A phenylalanine, just past a cysteine and a proline, presents its ring on a helical face of a putative glutaredoxin from Hamiltosporidium. That face was the target for a 113-residue nanobody. Nothing was measured: the structures and all effects on binding were a model's predictions.

Target sequence: MKIQNKMENREVEIQENEKLEKELEEKLQENENIMLGKEICPFTTAAQDLLKQREISYKYYPKESNPLLTQAISSLHGGKTFPQVFLKKKYIGGLNEMQIYFNADCNNREE

Starting nanobody: QVQLQESGGGLVQPGGSLRLSCAASGTTGIIIYMGWYRQAPGKERELVASILGSDYPEYAESVEGRFTISRDNVKNTLYLQMNSLKPEDTAMYYCRDIFSDSWGQGTQVTVSS

Computed backbone of the complex, before any changes:
Amino acid sequence: MKIQNKMENREVEIQENEKLEKELEEKLQENENIMLGKEICPFTTAAQDLLKQREISYKYYPKESNPLLTQAISSLHGGKTFPQVFLKKKYIGGLNEMQIYFNADCNNREE
Amino acid sequence: QVQLQESGGGLVQPGGSLRLSCAASGTTGIIIYMGWYRQAPGKERELVASILGSDYPEYAESVEGRFTISRDNVKNTLYLQMNSLKPEDTAMYYCRDIFSDSWGQGTQVTVSS
């Protein structure tokens, strides 16, 4: 039945979103500052160095062992590059967005 | 917006050396990803070297081993040390803040006998 298949597909999508939201929420409850990164990636390493220089504590998650978190950030926030960063539970984005974020603090608030 | 000013170009004989500098100023203050580009007459602008953060340089194959990119975070200055220069290195050299897509005005390097 085409109507039944459409309803079943929507139910699967709702369950997948709830699973993704739960995954991200659990990670953010463990640490308000998190980074999803890629092994052997200069951009990920540069982002880690930036947070260390700013003395910001964070939890690192490699994409290679965190497929659900990777899918959650891509699906819920559109983040498809690496790294992907949250600060104070707020989605920042990748290294370019980190540059914008920290430069806004230096020159006045942007938010 | 960041402002970039190149210096250090000039006329040099083959086998010689030059050191280019790029001073960065403006309201941003943090620049994470910078590069040196060059454009020879009649050619497209090409990446010569880039540096991500302070420790992750990359080089075009044509300059690897001869050129060294570095930066001084205290002076907020990007450098390109160019050794063993060849006539094919003749070009206008540009500094770029890669994330903001900001360019300097360029400095000419001419390698001729």
């Amino acid at each position: 039945m085409k109507i039944q298949n459409k309803m079943e597909n929507r139910e699967v999508e709702i369950q997948e979103n709830e699973k993704l939201e739960k995954e991200l929420e659990e990670k953010l409850q463990e640490n308000e500052n998190i980074m999803l990164g890629k092994e052997i990636c200069p951009f990920t390493t540069a982002a880690q160095d930036l947070l260390k220089q700013r003395e910001i504590s964070y939890k690192y998650y490699p994409k290679e062992s965190n497929p659900l978190l990777t899918q959650a950030i891509s699906s819920l926030h559109g983040g498809k590059t690496f790294p992907q960063v949250f600060l104070k539970k707020k989605y920042i984005g990748g290294l370019n967005e980190m540059q914008i974020y920290f430069n806004a603090d230096c020159n006045n608030r942007e938010e | 917006q960041v402002q970039l000013q190149e210096s250090g170009g000039g006329l040099v004989q083959p086998g010689g050396s030059l050191r280019l500098s790029c001073a960065a100023s403006g309201t941003t203050g943090i620049i994470i990803y910078m590069g040196w580009y060059r454009q020879a007459p009649g050619k497209e602008r090409e990446l010569v070297a880039s540096i991500l953060g302070s420790d992750y340089p990359e080089y075009a194959e044509s300059v690897e081993g001869r050129f060294t990119i570095s930066r001084d975070n205290v002076k907020n200055t990007l450098y390109l040390q160019m050794n063993s220069l060849k006539p094919e290195d003749t070009a206008m050299y540009y500094c770029r803040d890669i994330f903001s897509d900001s360019w300097g005005q360029g400095t000419q390097v001419t390698v001729s006998s």

Residues are numbered sequentially along each chain, with no antibody scheme. The phenylalanine was the target's F43, and the nanobody's Y33 lay against it. Also in CDR1, I32 rested on target L95 and Q99, while the backbones of I30 and I32 hydrogen-bonded to target N103 and Q99, respectively. From CDR2, L52 covered target P42, F43 and A46, and Y56 met P42 and T45. In CDR3, the nanobody's F99 spanned target F43, L95, N96 and Q99. This design was the first template, meaning the best so far, against which each mutant was judged.

The first mutant, L52I in CDR2 with D97G in CDR3, was predicted to bind far more weakly. L52 had covered three target residues, whereas D97 only grazed target Q99. The mutant could not be placed with confidence, leaving no new contacts to read. Glycine may have loosened the base of CDR3, but the two edits were not separated.

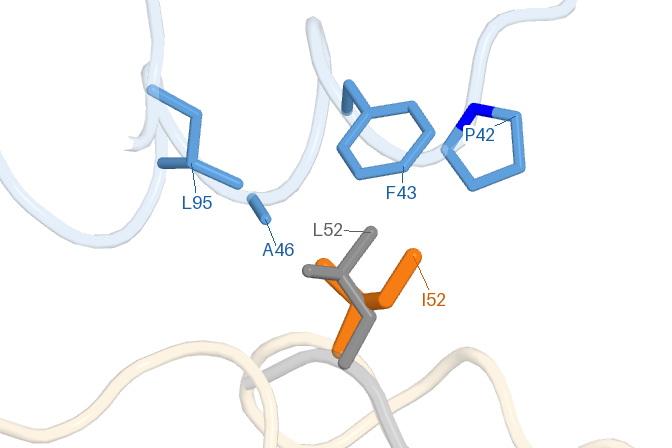
L52I beside target P42, F43, A46 and L95, with the old side chain in gray, the new one in orange and target residues in blue. Each close-up shows one of several predicted models, with close polar atoms joined by dashes; the text goes by what most predictions agree on, which may be fewer bonds.

Combining I32L in CDR1 with L52I, D55S and P57I in CDR2 was predicted to be harmless, though no gain, and the template stayed. L32 preserved the contacts of I32. I52 held target P42 and F43 but missed A46, and S55 brushed T45. Nanobody Y56 lost target T45, and F99 lost target Q99. Since L52I was tolerated here, D97G became the likelier cause of the earlier failure.

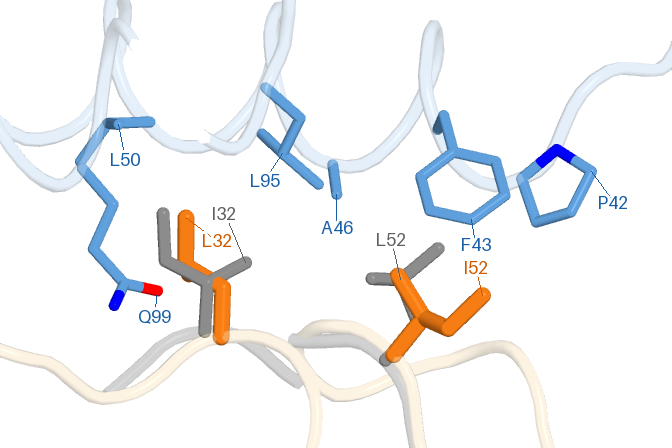
I32L and L52I with target P42, F43, A46, L50, L95 and Q99.

With T28N, G29Y and I32L in CDR1 and S100T in CDR3, the nanobody underperformed badly in silico. Neither threonine 28 nor serine 100 had held the target steadily, and G29 had only skimmed target N103. No reliable pose emerged. I32L had just been tolerated, which cast suspicion on the other edits without singling one out.

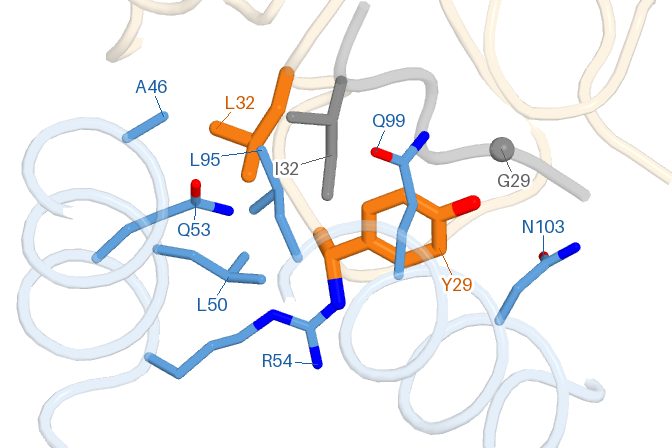
I32L and G29Y among target residues including L50, L95, Q99 and N103.

The CDR1 pair G29F and I31T outperformed the template in silico and replaced it. Both positions remained marginal, 29 near target N103 and 31 near target Q99. The differences appeared elsewhere: nanobody D97 gained a hydrogen bond to Q99, while nanobody D55 came close to target D49, an unfavorable meeting of negative charges. A small resettling of the loops may have helped.

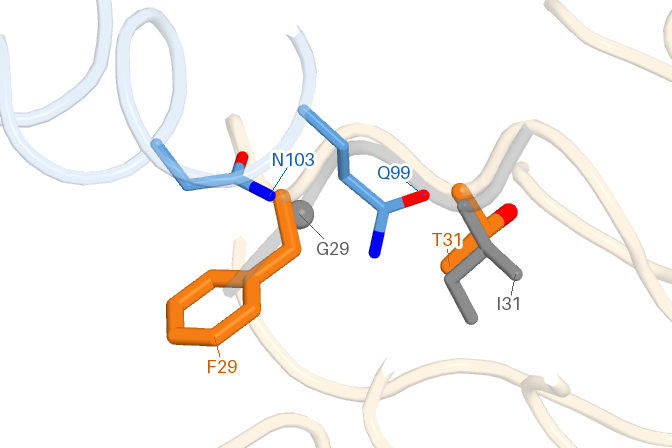
G29F and I31T near target Q99 and N103.

T28N, T31I and I32L in CDR1, together with S100T in CDR3, were predicted to be very harmful. The contacts hardly explained it. L32 kept the packing and backbone bond, positions 31 and 100 still grazed target Q99, and position 28 traded faint contact with target N103 and N108 for C106. T28N and S100T had now shared two poor mutants, though neither was tried without the other.

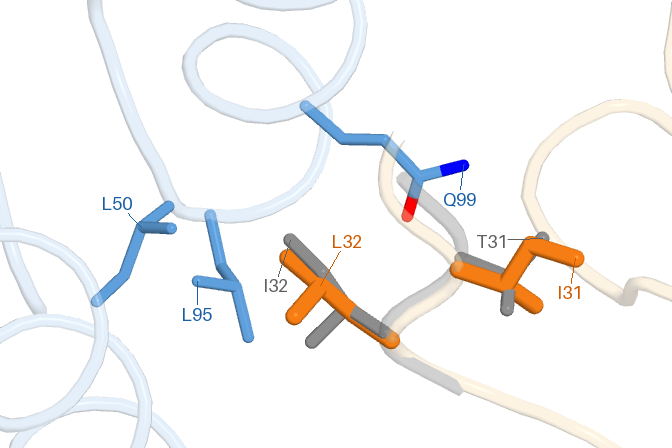
I32L and T31I against target L50, L95 and Q99.

A mutant carrying F29Y in CDR1 and L52I, D55S and P57T in CDR2 was predicted to bind more tightly, and all four edits were carried forward. Y29 settled against target N103, which phenylalanine had only brushed, and neutral S55 removed the like-charge pairing with target D49. Either could have outweighed the loss of target A46 by I52 and of T45 by Y56. T57, like the proline before it, made no lasting contact.

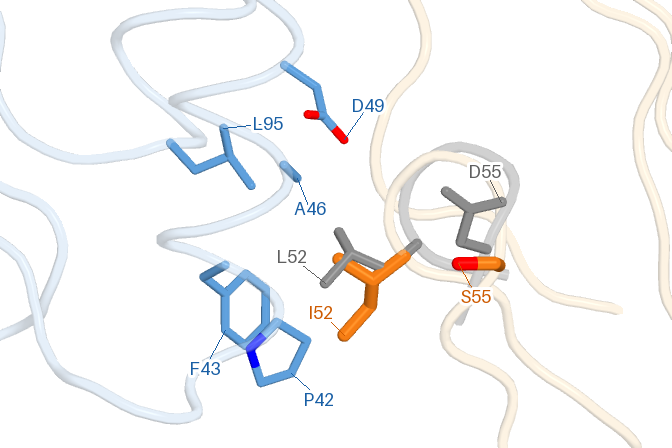
L52I and D55S with target P42, F43, A46, D49 and L95.

Much weaker binding was predicted for Y29L in CDR1, Y56G in CDR2, and D97E and F99S in CDR3. These edits stripped the rings from target N103, P42 and the F43–L95 patch, and lengthened the acid that bonded to target Q99. The model found no convincing pose. Serine could hardly replace the broad nonpolar surface of F99, but the blame could not be divided.

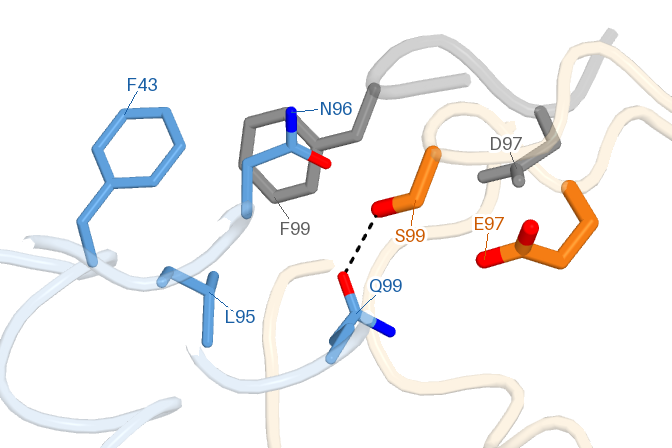
F99S and D97E beside target F43, L95, N96 and Q99.

Reverting two positions, Y29F in CDR1 and T57P in CDR2, was predicted to be harmful. F29 still lay against target N103, P57 stayed clear of the target, and nanobody Y56 even regained T45, so lost contacts were not the explanation. The tyrosine hydroxyl may have suited this polar edge, or threonine may have served the shape of CDR2 better than proline.

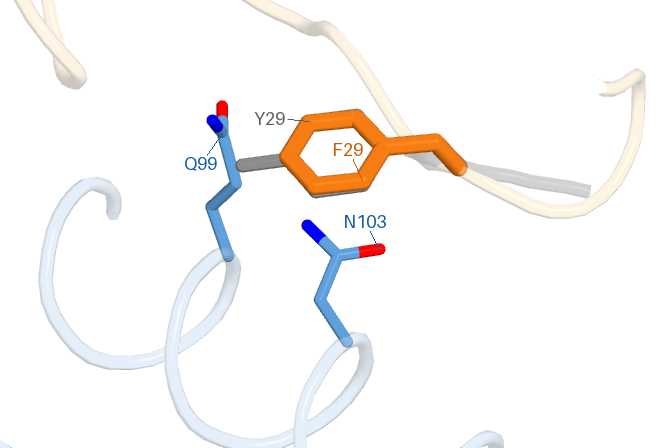
Y29F near target Q99 and N103.

Y33Q in CDR1 with F99W in CDR3 underperformed by a wide margin in silico. Both original rings had rested on target F43, and the mutant had no trustworthy pose. Glutamine gave up an aromatic face, while tryptophan may have been too large for the space by target L95 and N96. Either could have undone that cluster.

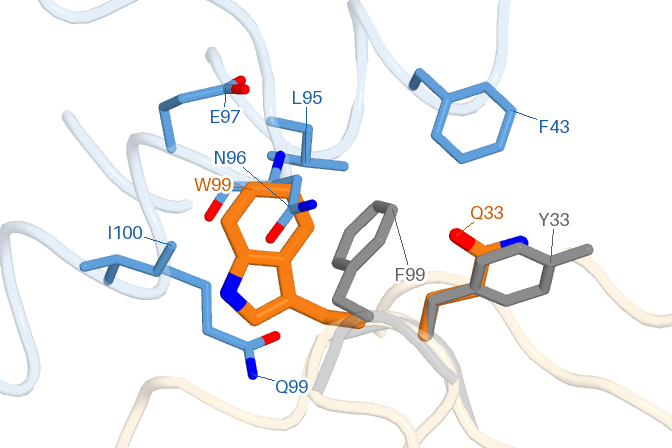
F99W and Y33Q, laid onto the earlier design's pose, with target residues including F43, L95, N96 and Q99.

Restoring the starting residues through Y29G in CDR1 and I52L in CDR2 gave a mutant predicted to bind more weakly. L52 recovered target A46, but G29 had only fleeting contact with target N103, and neighboring I30 lost its packing on target F102. The ring at 29 may have helped seat this stretch of CDR1, and reaching A46 did not make up the difference.

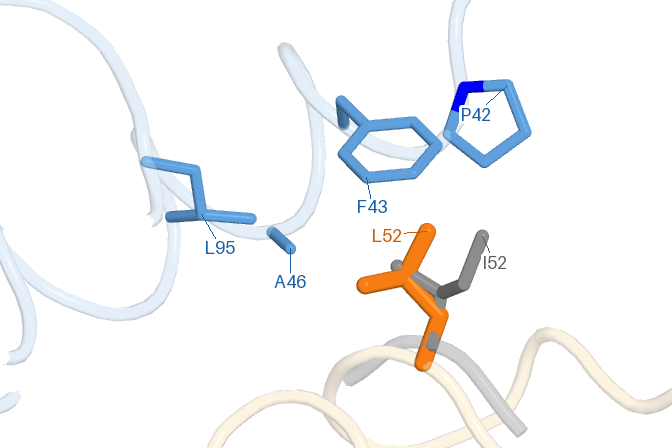
I52L with target P42, F43, A46 and L95.

I30M in CDR1 and I52V in CDR2 were together predicted to be severely harmful. V52 retained target P42 and F43. By contrast, I30 had packed on target L50 and F102 and bonded through its backbone to N103, whereas M30 merely grazed Q99. CDR3 also lost the D97 bond and F99 packing to target Q99. This pointed to position 30, where flexible methionine probably anchored the loop less well than branched isoleucine.

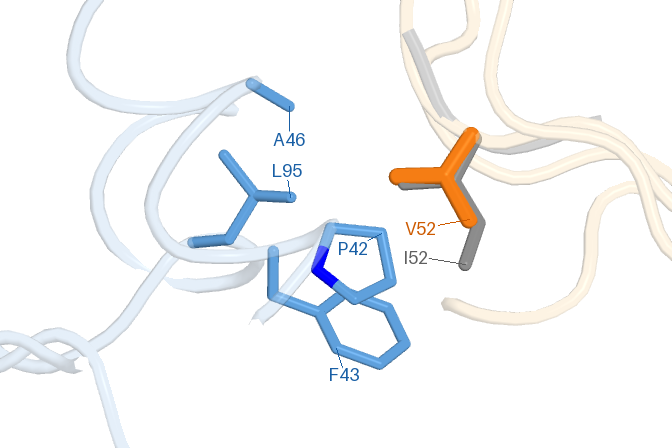
I52V beside target P42, F43, A46 and L95.

The mutant with Y29N in CDR1, Y56S in CDR2, and D97T and F99I in CDR3 was predicted to bind much more weakly. Again the rings on target N103, P42 and F43 went, along with the carboxylate that bonded to target Q99, and again no dependable pose was found. Keeping position 99 nonpolar was not enough in this company.

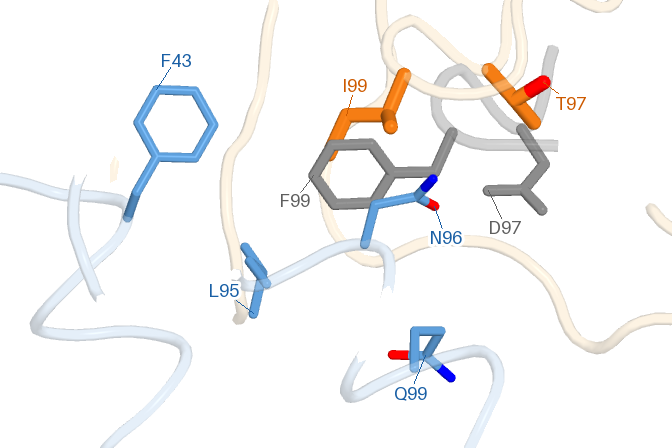
F99I and D97T near target F43, L95, N96 and Q99.

Pairing I32L in CDR1 with E58K in CDR2 was predicted to be helpful, and this mutant became the template. L32 kept target L95 and Q99, including the backbone bond, and also reached L50. Leucine branches farther from the backbone, which could explain the reach, although it had not gained L50 in earlier mutants. K58 made no steady contact, but the charge reversal may have contributed indirectly.

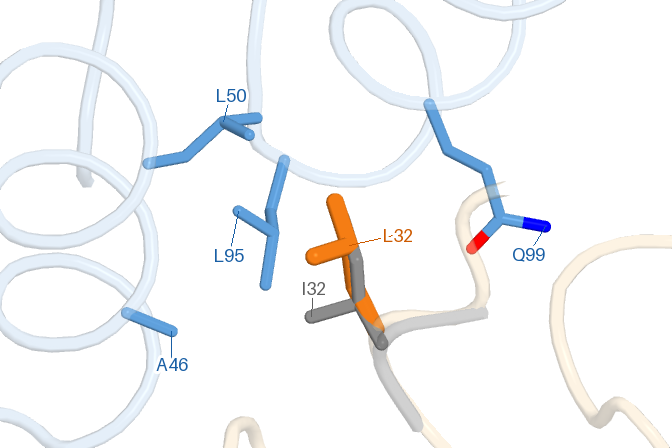
I32L against target A46, L50, L95 and Q99.

L32F in CDR1, accompanied by S100G in CDR3, underperformed in silico. The larger ring kept all of leucine's contacts and added target A46 and M98, yet nanobody F99 lost its packing on target Q99. Position 100 stayed peripheral. The ring may have crowded the interface, or glycine may have slackened CDR3; either way, touching more residues brought no predicted benefit.

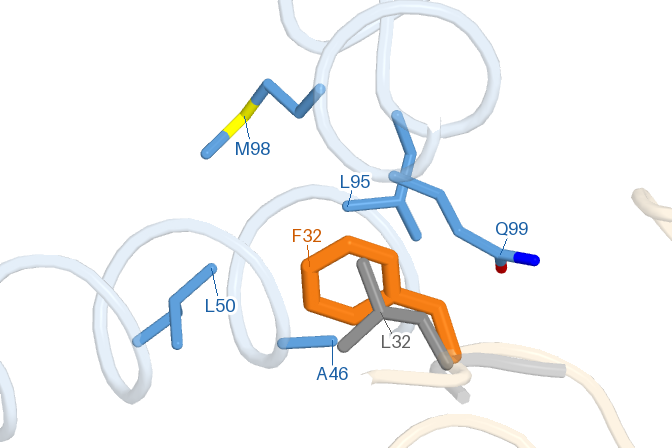
L32F among target A46, L50, L95, M98 and Q99.

Removing two CDR1 hydroxyls with Y29F and Y33F was predicted to weaken binding. F33 still lay on target F43, but F29 slipped to a glancing contact with N103. Both mutants containing Y29F had now fallen behind, consistent with a preference for tyrosine beside that asparagine, although each carried a second edit.

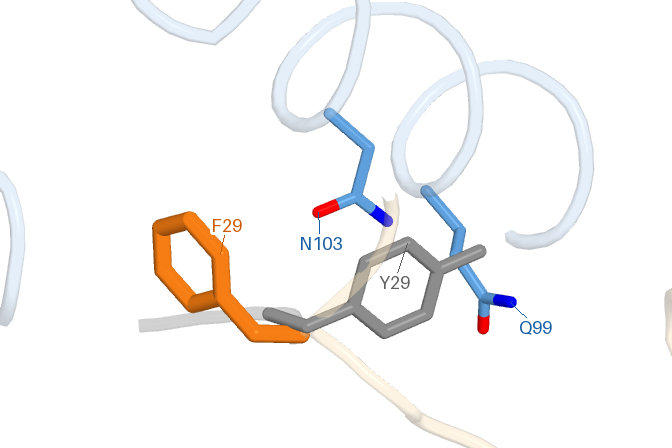
Y29F with target Q99 and N103.

For T31M and Y33T, both in CDR1, the prediction was far weaker binding. T31 had only skimmed target Q99, while Y33 had packed on F43, and the mutant could not be positioned reliably. Short, polar threonine was a poor substitute for a ring, making Y33T the likelier cause. Both mutants lacking an aromatic at 33 had lost their pose, whereas the one with phenylalanine had kept it.

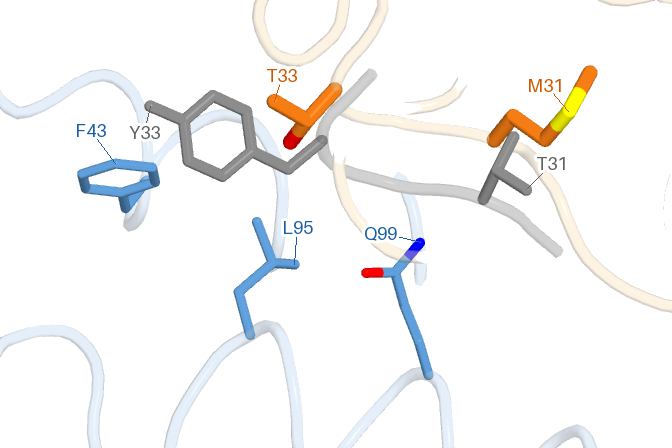
Y33T and T31M near target F43, L95 and Q99.

The best design overall was therefore the template made by I32L and E58K, which also inherited G29Y, I31T, L52I, D55S and P57T relative to the start. It far outperformed the starting nanobody in silico, though its predicted interface was only moderately confident.

Final nanobody: QVQLQESGGGLVQPGGSLRLSCAASGTTYITLYMGWYRQAPGKERELVASIIGSSYTKYAESVEGRFTISRDNVKNTLYLQMNSLKPEDTAMYYCRDIFSDSWGQGTQVTVSS

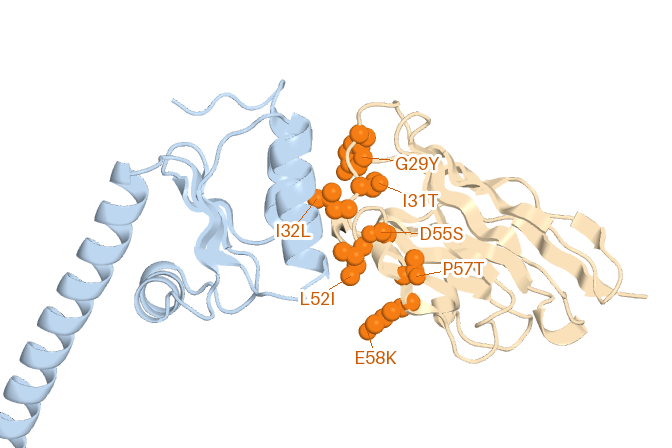
The whole final complex, with the target in pale blue, the nanobody in pale orange and side chains that differ from the start as orange spheres.

For this target, the predictions favored a nonpolar core with polar contacts along one edge. Target F43 was best met by aromatic nanobody residues, Y33 and F99, the latter also covering target L95 and N96. A medium aliphatic side chain at nanobody position 52 and the ring of Y56 covered target P42, while leucine at 32 fitted between target L50, L95 and Q99. Toward target F102 and N103, the preferred residues were isoleucine at 30 and tyrosine at 29. Backbone bonds from 30 and 32, and the bond from D97 to target Q99, completed the edge.

The same predictions argued against stripping those aromatic rings, replacing I30 or D97, adding bulk at 32 or 99, or combining T28N with S100T. They also leaned toward a neutral residue at 55, near target D49. Because every mutant carried several edits, these preferences remained inferences from combinations.